The target is DNA polymerase III subunit alpha, and its sequence as modelled is: MASDLMLHEGKMVRIVADFIADKPVRTKRGDYMKFGTFLDVEGSFIDTVHFPPSLKQYPLNTAGIYLIEGKVVLDFGCPSIEVSWIGRMPLKPDPRSE

The starting nanobody, numbered sequentially rather than by an antibody scheme, is: QVQLVESGGRLVQTGGSLRLSCAASGDTFRILRMGWFRQAPGKEREFVAAISVLSGITYYADSVAGRFTISRDNAKNTVALQMNSLKPEDTAIYYCAARAYGDDYRPSTYWGQGTQVTVSS

Co-folded model of the target and the binder:
């Protein structure tokens, strides 16, 4: 999935990935964004960008596996996902669905 | 607003090494990625290397892979490009670049003024 992101520039994609790290970024409006790093099922890292509306609905504070929906952007030949929706996998769980 | 200042470009001999540095100032906390591009006379500006600020993942053009190394220092506002085994084909103006998100949540690319690297035979 992450290895194919370069083929999807400008498109909305939906991926499942493990949350690794984040960095909050303050905007001049007083809101904040987050940059995120996720690890997909193939072991590739995925850079993400989270905007205030998405973070207001889901603050992204908890470790776990997420379903991520967003637009693929290429910068310097490197893909990232501008997140429009994210949710923690309900874990059908759990035990049997992964 | 992000300002980038490169340094370190000079004349070196084929097979030599050189380290370029780029200092970022301003709204540096908005930077997603930093990298290096280069432009030789009569050619288009080409990608050289990039590093993601949060993940540390590096990416290289095929023409420099194995010879160049991009790194970010502990202050995280400076990136460096270590260039080894230099060839005459590496002669170019090297530009530091940063991809950062502005107030409208749109990414913009910021460029430095460039530093000249010349590799002699």
């Amino acid at each position: 999935m992450a290895s194919d992101l370069m083929l999807h520039e400008g498109k909305m994609v939906r991926i499942v990935a493990d949350f690794i790290a984040d960095k909050p970024v303050r905007t001049k409006r007083g809101d904040y964004m987050k940059f995120g790093t996720f690890l997909d099922v193939e072991g590739s890292f995925i850079d993400t960008v989270h905007f205030p509306p998405s973070l207001k609905q889901y603050p992204l504070n908890t470790a776990g596996i997420y379903l991520i929906e967003g637009k693929v952007v290429l910068d310097f030949g490197c893909p990232s996902i501008e997140v429009s929706w994210i949710g923690r996998m309900p874990l059908k769980p759990d035990p049997r669905s992964e | 607003q992000v300002q980038l200042v490169e340094s370190g470009g000079r004349l070196v001999q084929t097979g030599g090494s050189l380290r370029l540095s780029c200092a970022a100032s301003g709204d540096t906390f908005r930077i997603l990625r930093m990298g290096w591009f280069r432009q030789a006379p009569g050619k288009e500006r080409e990608f050289v290397a990039a590093i993601s600020v949060l993940s540390g993942i590096t990416y290289y053009a095929d023409s420099v892979a194995g010879r160049f190394t991009i790194s970010r220092d502990n202050a995280k506002n400076t990136v460096a490009l270590q260039m080894n085994s230099l060839k005459p084909e590496d002669t170019a103006i090297y530009y530091c670049a940063a991809r950062a998100y502005g107030d409208d949540y749109r990414p913009s690319t910021y460029w430095g003024q460039g530093t000249q690297v010349t590799v002699s035979s």

All structures and binding effects described here are computed, not measured.

Problem: What happens with arginine in place of Tyr101 and leucine in place of Tyr105, both in the binder's CDR3?

Solution: The pair is predicted to be strongly deleterious, so the starting design remains the baseline. Tyr101 lies against the target's Met33, Phe35, Val49 and Phe51 and hydrogen-bonds to its Glu82, while Tyr105 covers target Thr27, Met33, Phe51 and Pro52. The variant cannot be placed reliably. This largely nonpolar surface probably suits aromatic rings, though neither mutation can be blamed alone.

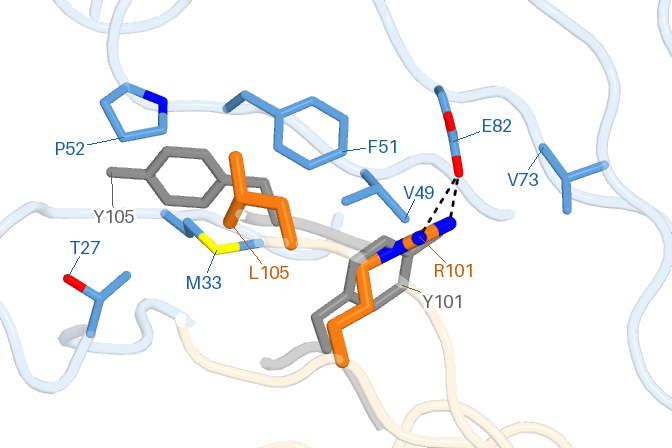
Arginine in place of Tyr101 and leucine in place of Tyr105 near target Met33, Phe51 and Glu82, with old side chains gray, new ones orange and target residues blue. Only one of the repeated predictions is pictured each time, with dashes for its possible hydrogen bonds; a bond that most other predictions lack is treated as absent in the text.

Problem: How does the binder fare with isoleucine in place of Arg99, in CDR3?

Solution: This step is predicted to be strongly beneficial and becomes the baseline. Arg99 forms a salt bridge with target Asp75 and rests against Asp75 and Phe76. Isoleucine gives up the bridge but still touches both. The binder's Arg33 also trades its salt bridge with Asp75 for a hydrogen bond to that residue's backbone. A compact hydrophobic group may suit the Phe76 ring better than a flexible charge that is costly to bury.

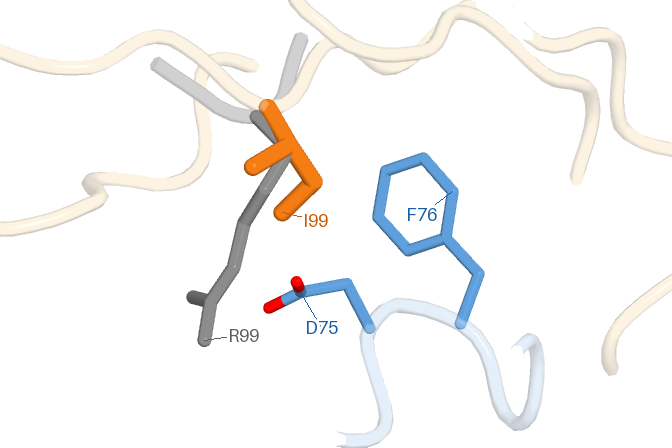
Isoleucine in place of Arg99, beside target Asp75 and Phe76.

Problem: What follows from glycine in place of Ala98 and aspartate in place of Tyr105, both in CDR3?

Solution: A strongly deleterious effect is predicted, and the baseline stands. Position 98 only grazes target Phe76 either way. Aspartate at 105 retains just a faint touch on target Phe51, losing the tyrosine's contacts with Thr27, Met33 and Pro52. That lost cover is a plausible cause, although glycine may also loosen the loop.

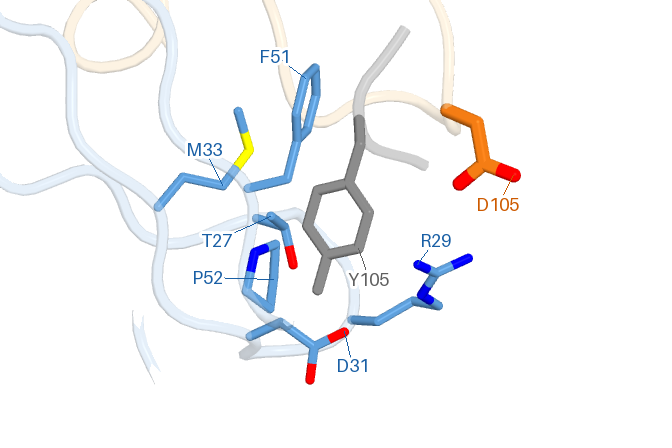
Aspartate in place of Tyr105, with target Thr27, Met33, Phe51 and Pro52.

Problem: What is the effect of methionine in place of Phe29 in CDR1, with threonine in place of Tyr101 in CDR3?

Solution: The combination is predicted to be strongly deleterious and is dropped. Phe29 leans on target Val25, and Tyr101 spans the nonpolar patch around target Phe35 and Phe51. No dependable binding arrangement emerges for the variant. Threonine keeps a hydroxyl, but is probably too short to fill the patch or reach target Glu82.

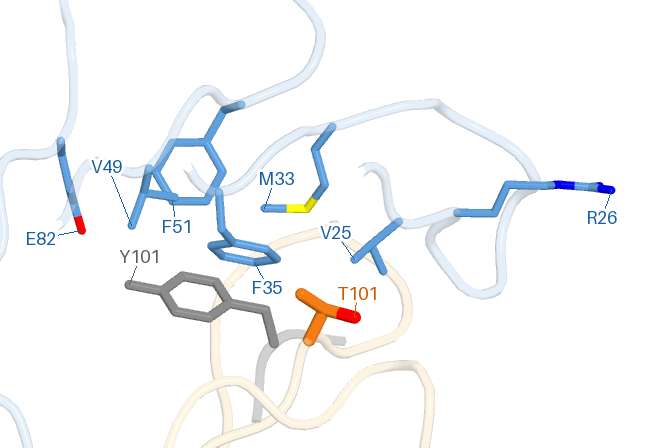
Threonine in place of Tyr101, among target Met33, Phe35, Val49, Phe51 and Glu82.

Problem: Does valine in place of Thr28, in CDR1, change anything?

Solution: It is predicted to be neutral and is not adopted. Thr28 has no consistent contact with the target, and valine merely brushes target Lys23. Exchanging a hydroxyl for a methyl group seems to matter little at the rim of the interface.

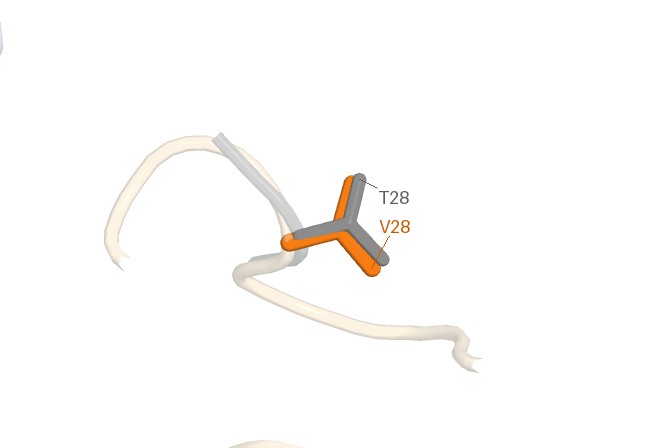
Valine in place of Thr28, with no target residue close enough to be drawn.

Problem: How does phenylalanine in place of Arg33, in CDR1, compare with the baseline?

Solution: The mutation is predicted to be strongly deleterious and is discarded. Arg33 makes a salt bridge with target Asp47, donates hydrogen bonds to the backbone of target Asp75, Cys78 and Pro79, and lies along Phe76 and Cys78. Phenylalanine sits against the same loop but makes none of the polar bonds, which probably leaves those acceptors poorly satisfied.

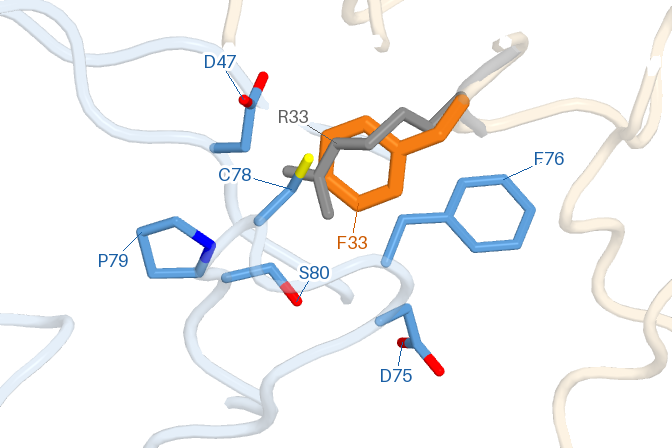
Phenylalanine in place of Arg33, near target Asp47, Asp75, Phe76, Cys78 and Pro79.

Problem: What comes of aspartate in place of Phe29 in CDR1, together with threonine in place of Tyr101 in CDR3?

Solution: The prediction is strongly deleterious, and the baseline is unchanged. The model finds no convincing placement once the rings facing target Val25 and the Phe35 patch are gone. Threonine at 101 has now fared badly with different partners at 29, which casts suspicion on it without isolating it.

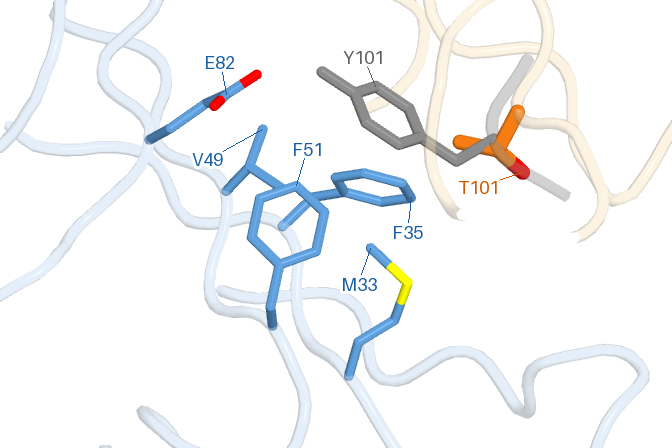
Threonine in place of Tyr101, facing target Phe35, Phe51 and Glu82.

Problem: What does histidine in place of Arg33, in CDR1, do?

Solution: This step is predicted to be deleterious and is not kept. Histidine stays against target Phe76 and Cys78 but loses the Asp47 salt bridge and the backbone hydrogen bonds. Although polar, it is shorter than arginine and usually uncharged, so it apparently cannot serve the same partners.

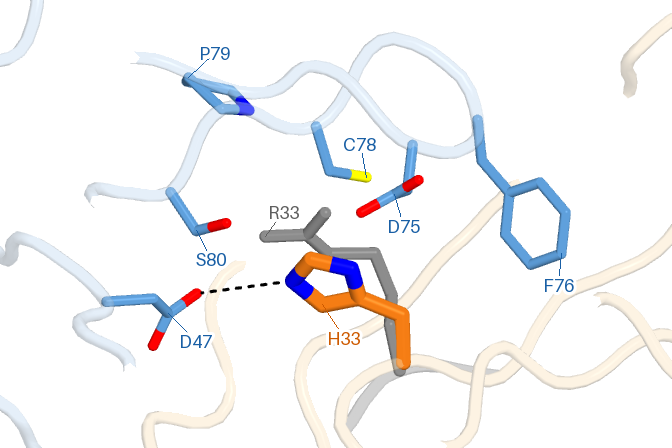
Histidine in place of Arg33, with target Asp47, Phe76 and Cys78.

Problem: What results from tyrosine in place of Arg33 in CDR1 and proline in place of Tyr105 in CDR3?

Solution: Together they are predicted to be strongly deleterious, leaving the baseline as it is. The variant's position on the target is too uncertain to read contacts from. It removes both the charge facing target Asp47 and the ring covering target Phe51 and Pro52, and either loss could contribute.

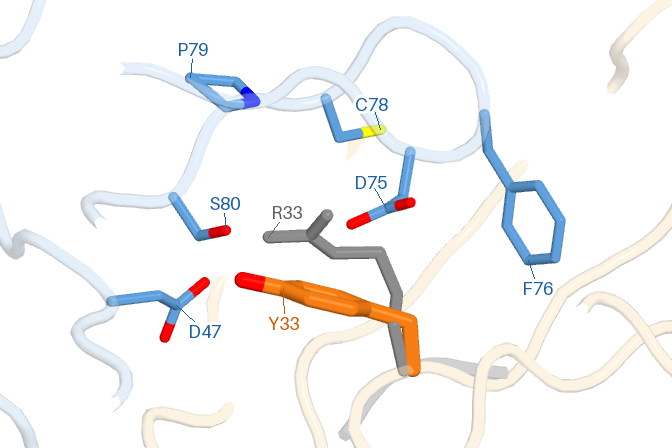
Tyrosine in place of Arg33, laid onto the earlier design's pose near target Asp47, Phe76 and Cys78.

Problem: How does the design respond to glycine in place of Ser52 in CDR2 and alanine in place of Pro107 in CDR3?

Solution: The predicted effect is neutral, and neither mutation is carried forward. Glycine loses the serine's hydrogen bond to target Asp47, and alanine loses the proline's light touch on target Glu82. The hydrogen bond may be dispensable because the binder's Arg33 and Ser55 also engage Asp47.

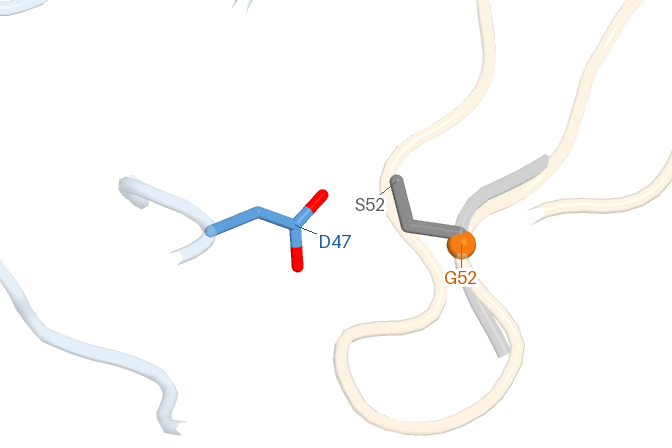
Glycine in place of Ser52, next to target Asp47.

Problem: What happens with glutamate in place of Leu32 in CDR1 and proline in place of Ile99 in CDR3?

Solution: This pair is predicted to be strongly deleterious and is set aside. Leu32 nestles against target Phe35 and Val49, and Ile99 against target Asp75 and Phe76. The variant yields no trustworthy complex. Glutamate would bring a negative charge to a nonpolar spot near target Asp47, while proline could distort CDR3.

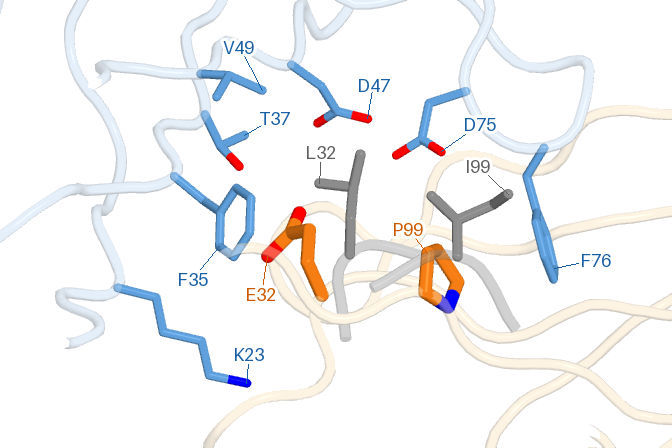
Glutamate in place of Leu32 and proline in place of Ile99, with target Phe35, Asp47, Val49, Asp75 and Phe76.

Problem: What is the outcome of threonine in place of Ile31, in CDR1?

Solution: It is predicted to be deleterious, so isoleucine stays. Both side chains only skim target Phe35, and the binder's Arg30 even gains contact with target Val25. The contacts do not explain this result.

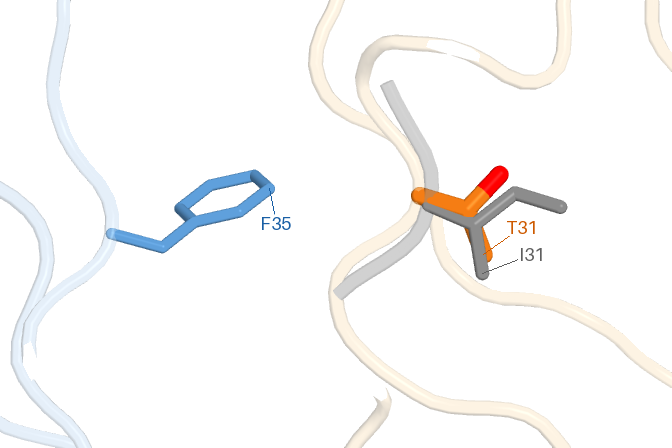
Threonine in place of Ile31, near target Phe35.

Problem: How do lysine in place of Arg33 in CDR1 and proline in place of Leu54 in CDR2 fare?

Solution: The step is predicted to be deleterious, and the baseline holds. Lysine keeps the positive charge and a hydrogen bond to the backbone of target Cys78, but loses the Asp47 salt bridge and the other backbone bonds. Leu54 touches target Ala21, Asp22, Lys23, Phe35 and Gly36, whereas proline reaches only Phe35. Either loss may matter, but charge alone does not reproduce arginine's contacts.

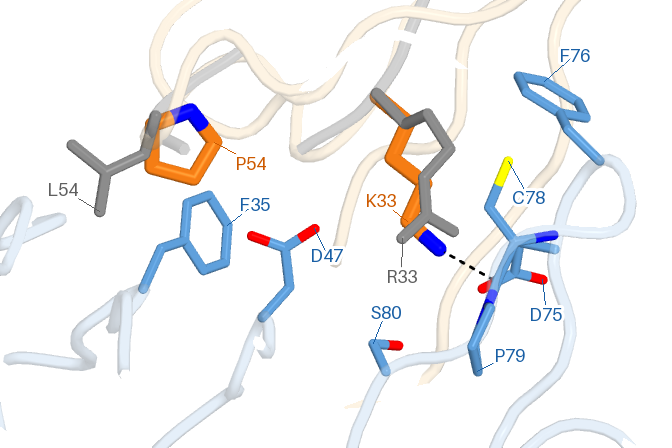
Lysine in place of Arg33 and proline in place of Leu54, with target Phe35, Asp47 and Cys78.

Problem: What follows from leucine in place of Phe29 in CDR1 and aspartate in place of Leu54 in CDR2?

Solution: The pair is predicted to be beneficial and joins Ile99 in the baseline. Aspartate exchanges leucine's broad contact for a salt bridge with target Lys23. The backbones of the binder's Leu29 and Ile31 also hydrogen-bond to Lys23, and its Arg30 takes over the contact with target Val25. Surrounding the lysine with polar partners may explain the gain, though the credit cannot be divided between the mutations.

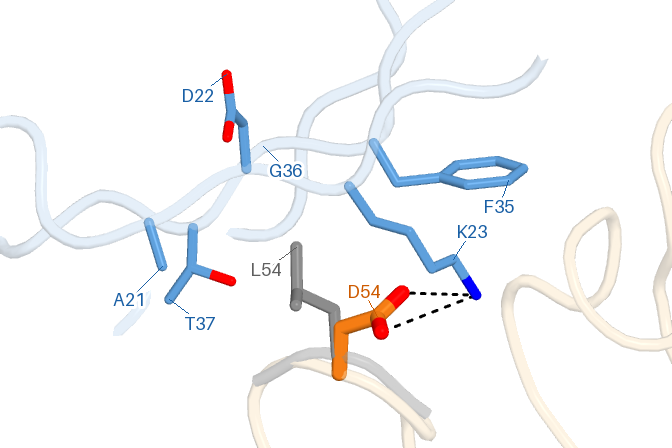
Aspartate in place of Leu54, beside target Lys23 and Phe35.

Problem: What does isoleucine in place of Gly35, in CDR1, do?

Solution: A neutral effect is predicted, and glycine is retained. Isoleucine presses against target Phe76, which glycine hardly reaches. However, the binder's Arg33 and framework Phe47 both lose contact with that ring, so the added bulk seems to redistribute the packing without improving it.

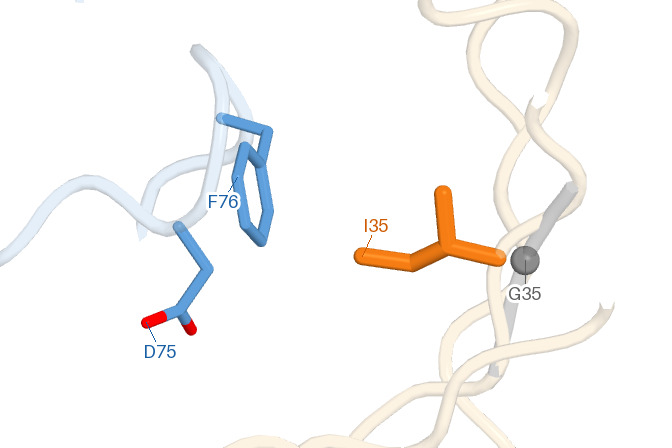
Isoleucine in place of Gly35, near target Asp75 and Phe76.

Problem: What comes of tyrosine in place of Arg33 in CDR1 with phenylalanine in place of Ile57 in CDR2?

Solution: These mutations are predicted to be strongly deleterious and are dropped. Ile57 lies against target Phe45 and Ile46, but the variant gives no reliable pose in which to judge a ring there. Losing Arg33's polar network could be enough, given the earlier single mutations at that position.

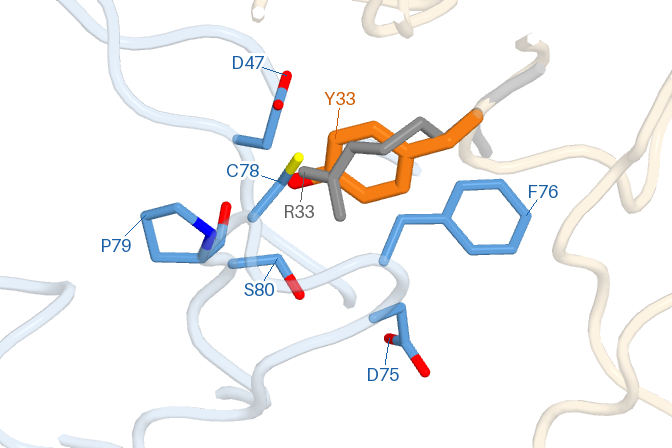
Tyrosine in place of Arg33, laid onto the earlier design's pose beside target Asp47, Cys78 and Pro79.

Problem: How does the binder fare with valine in place of Thr28 in CDR1 and histidine in place of Tyr59 in CDR2?

Solution: This step is predicted to be beneficial, and both mutations enter the baseline. Position 28 only brushes target Lys23, before and after. Tyr59 touches target Met6, Cys78 and Pro79, while histidine settles against Gly77 and Cys78, and the binder's Ala50 regains contact with target Phe76. The smaller ring may fit this loop better. Valine's earlier neutral result points toward histidine as the cause, but that was on a different baseline.

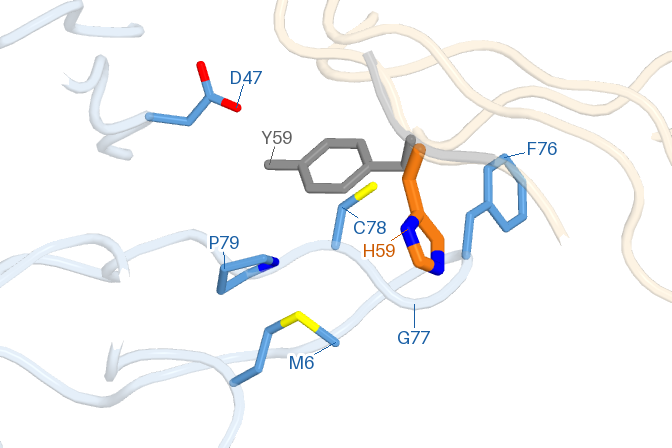
Histidine in place of Tyr59, by target Gly77, Cys78 and Pro79.

The best design overall has valine in place of Thr28, leucine in place of Phe29, aspartate in place of Leu54, histidine in place of Tyr59 and isoleucine in place of Arg99. It is predicted to bind far better than the start, with a confidently modelled interface. Its sequence is: QVQLVESGGRLVQTGGSLRLSCAASGDVLRILRMGWFRQAPGKEREFVAAISVDSGITHYADSVAGRFTISRDNAKNTVALQMNSLKPEDTAIYYCAAIAYGDDYRPSTYWGQGTQVTVSS

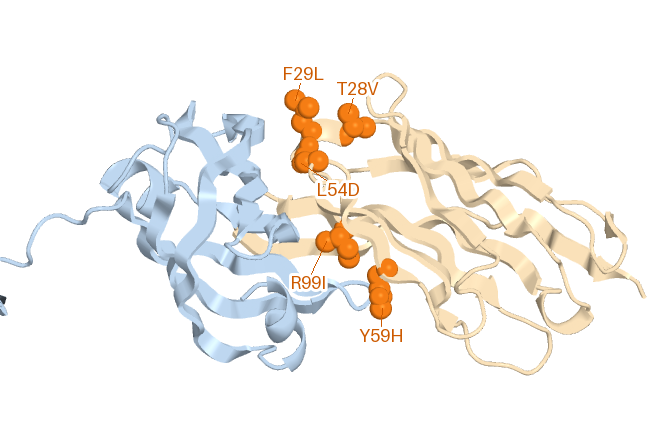
The whole final complex, with the target pale blue, the binder pale orange and the side chains that differ from the start as orange spheres.

The predictions favor arginine at binder position 33, bonding to target Asp47 and the backbone of the loop from Asp75 to Pro79. They favor nonpolar surroundings for target Phe76, notably isoleucine at binder position 99. Over the target's Phe35 and Phe51 surface, they support keeping the binder's Leu32, Tyr101 and Tyr105, although these were changed only in pairs. They also favor the binder's Asp54 with Leu29 around target Lys23, and its His59 beside target Gly77 and Cys78, in combination with Val28.

Binder positions 28, 35, 52 and 107 appear to tolerate the changes tried. The predictions argue against replacing the binder's Arg33, putting threonine at its position 31, or exchanging its Leu32, Tyr101 or Tyr105 for small or charged residues.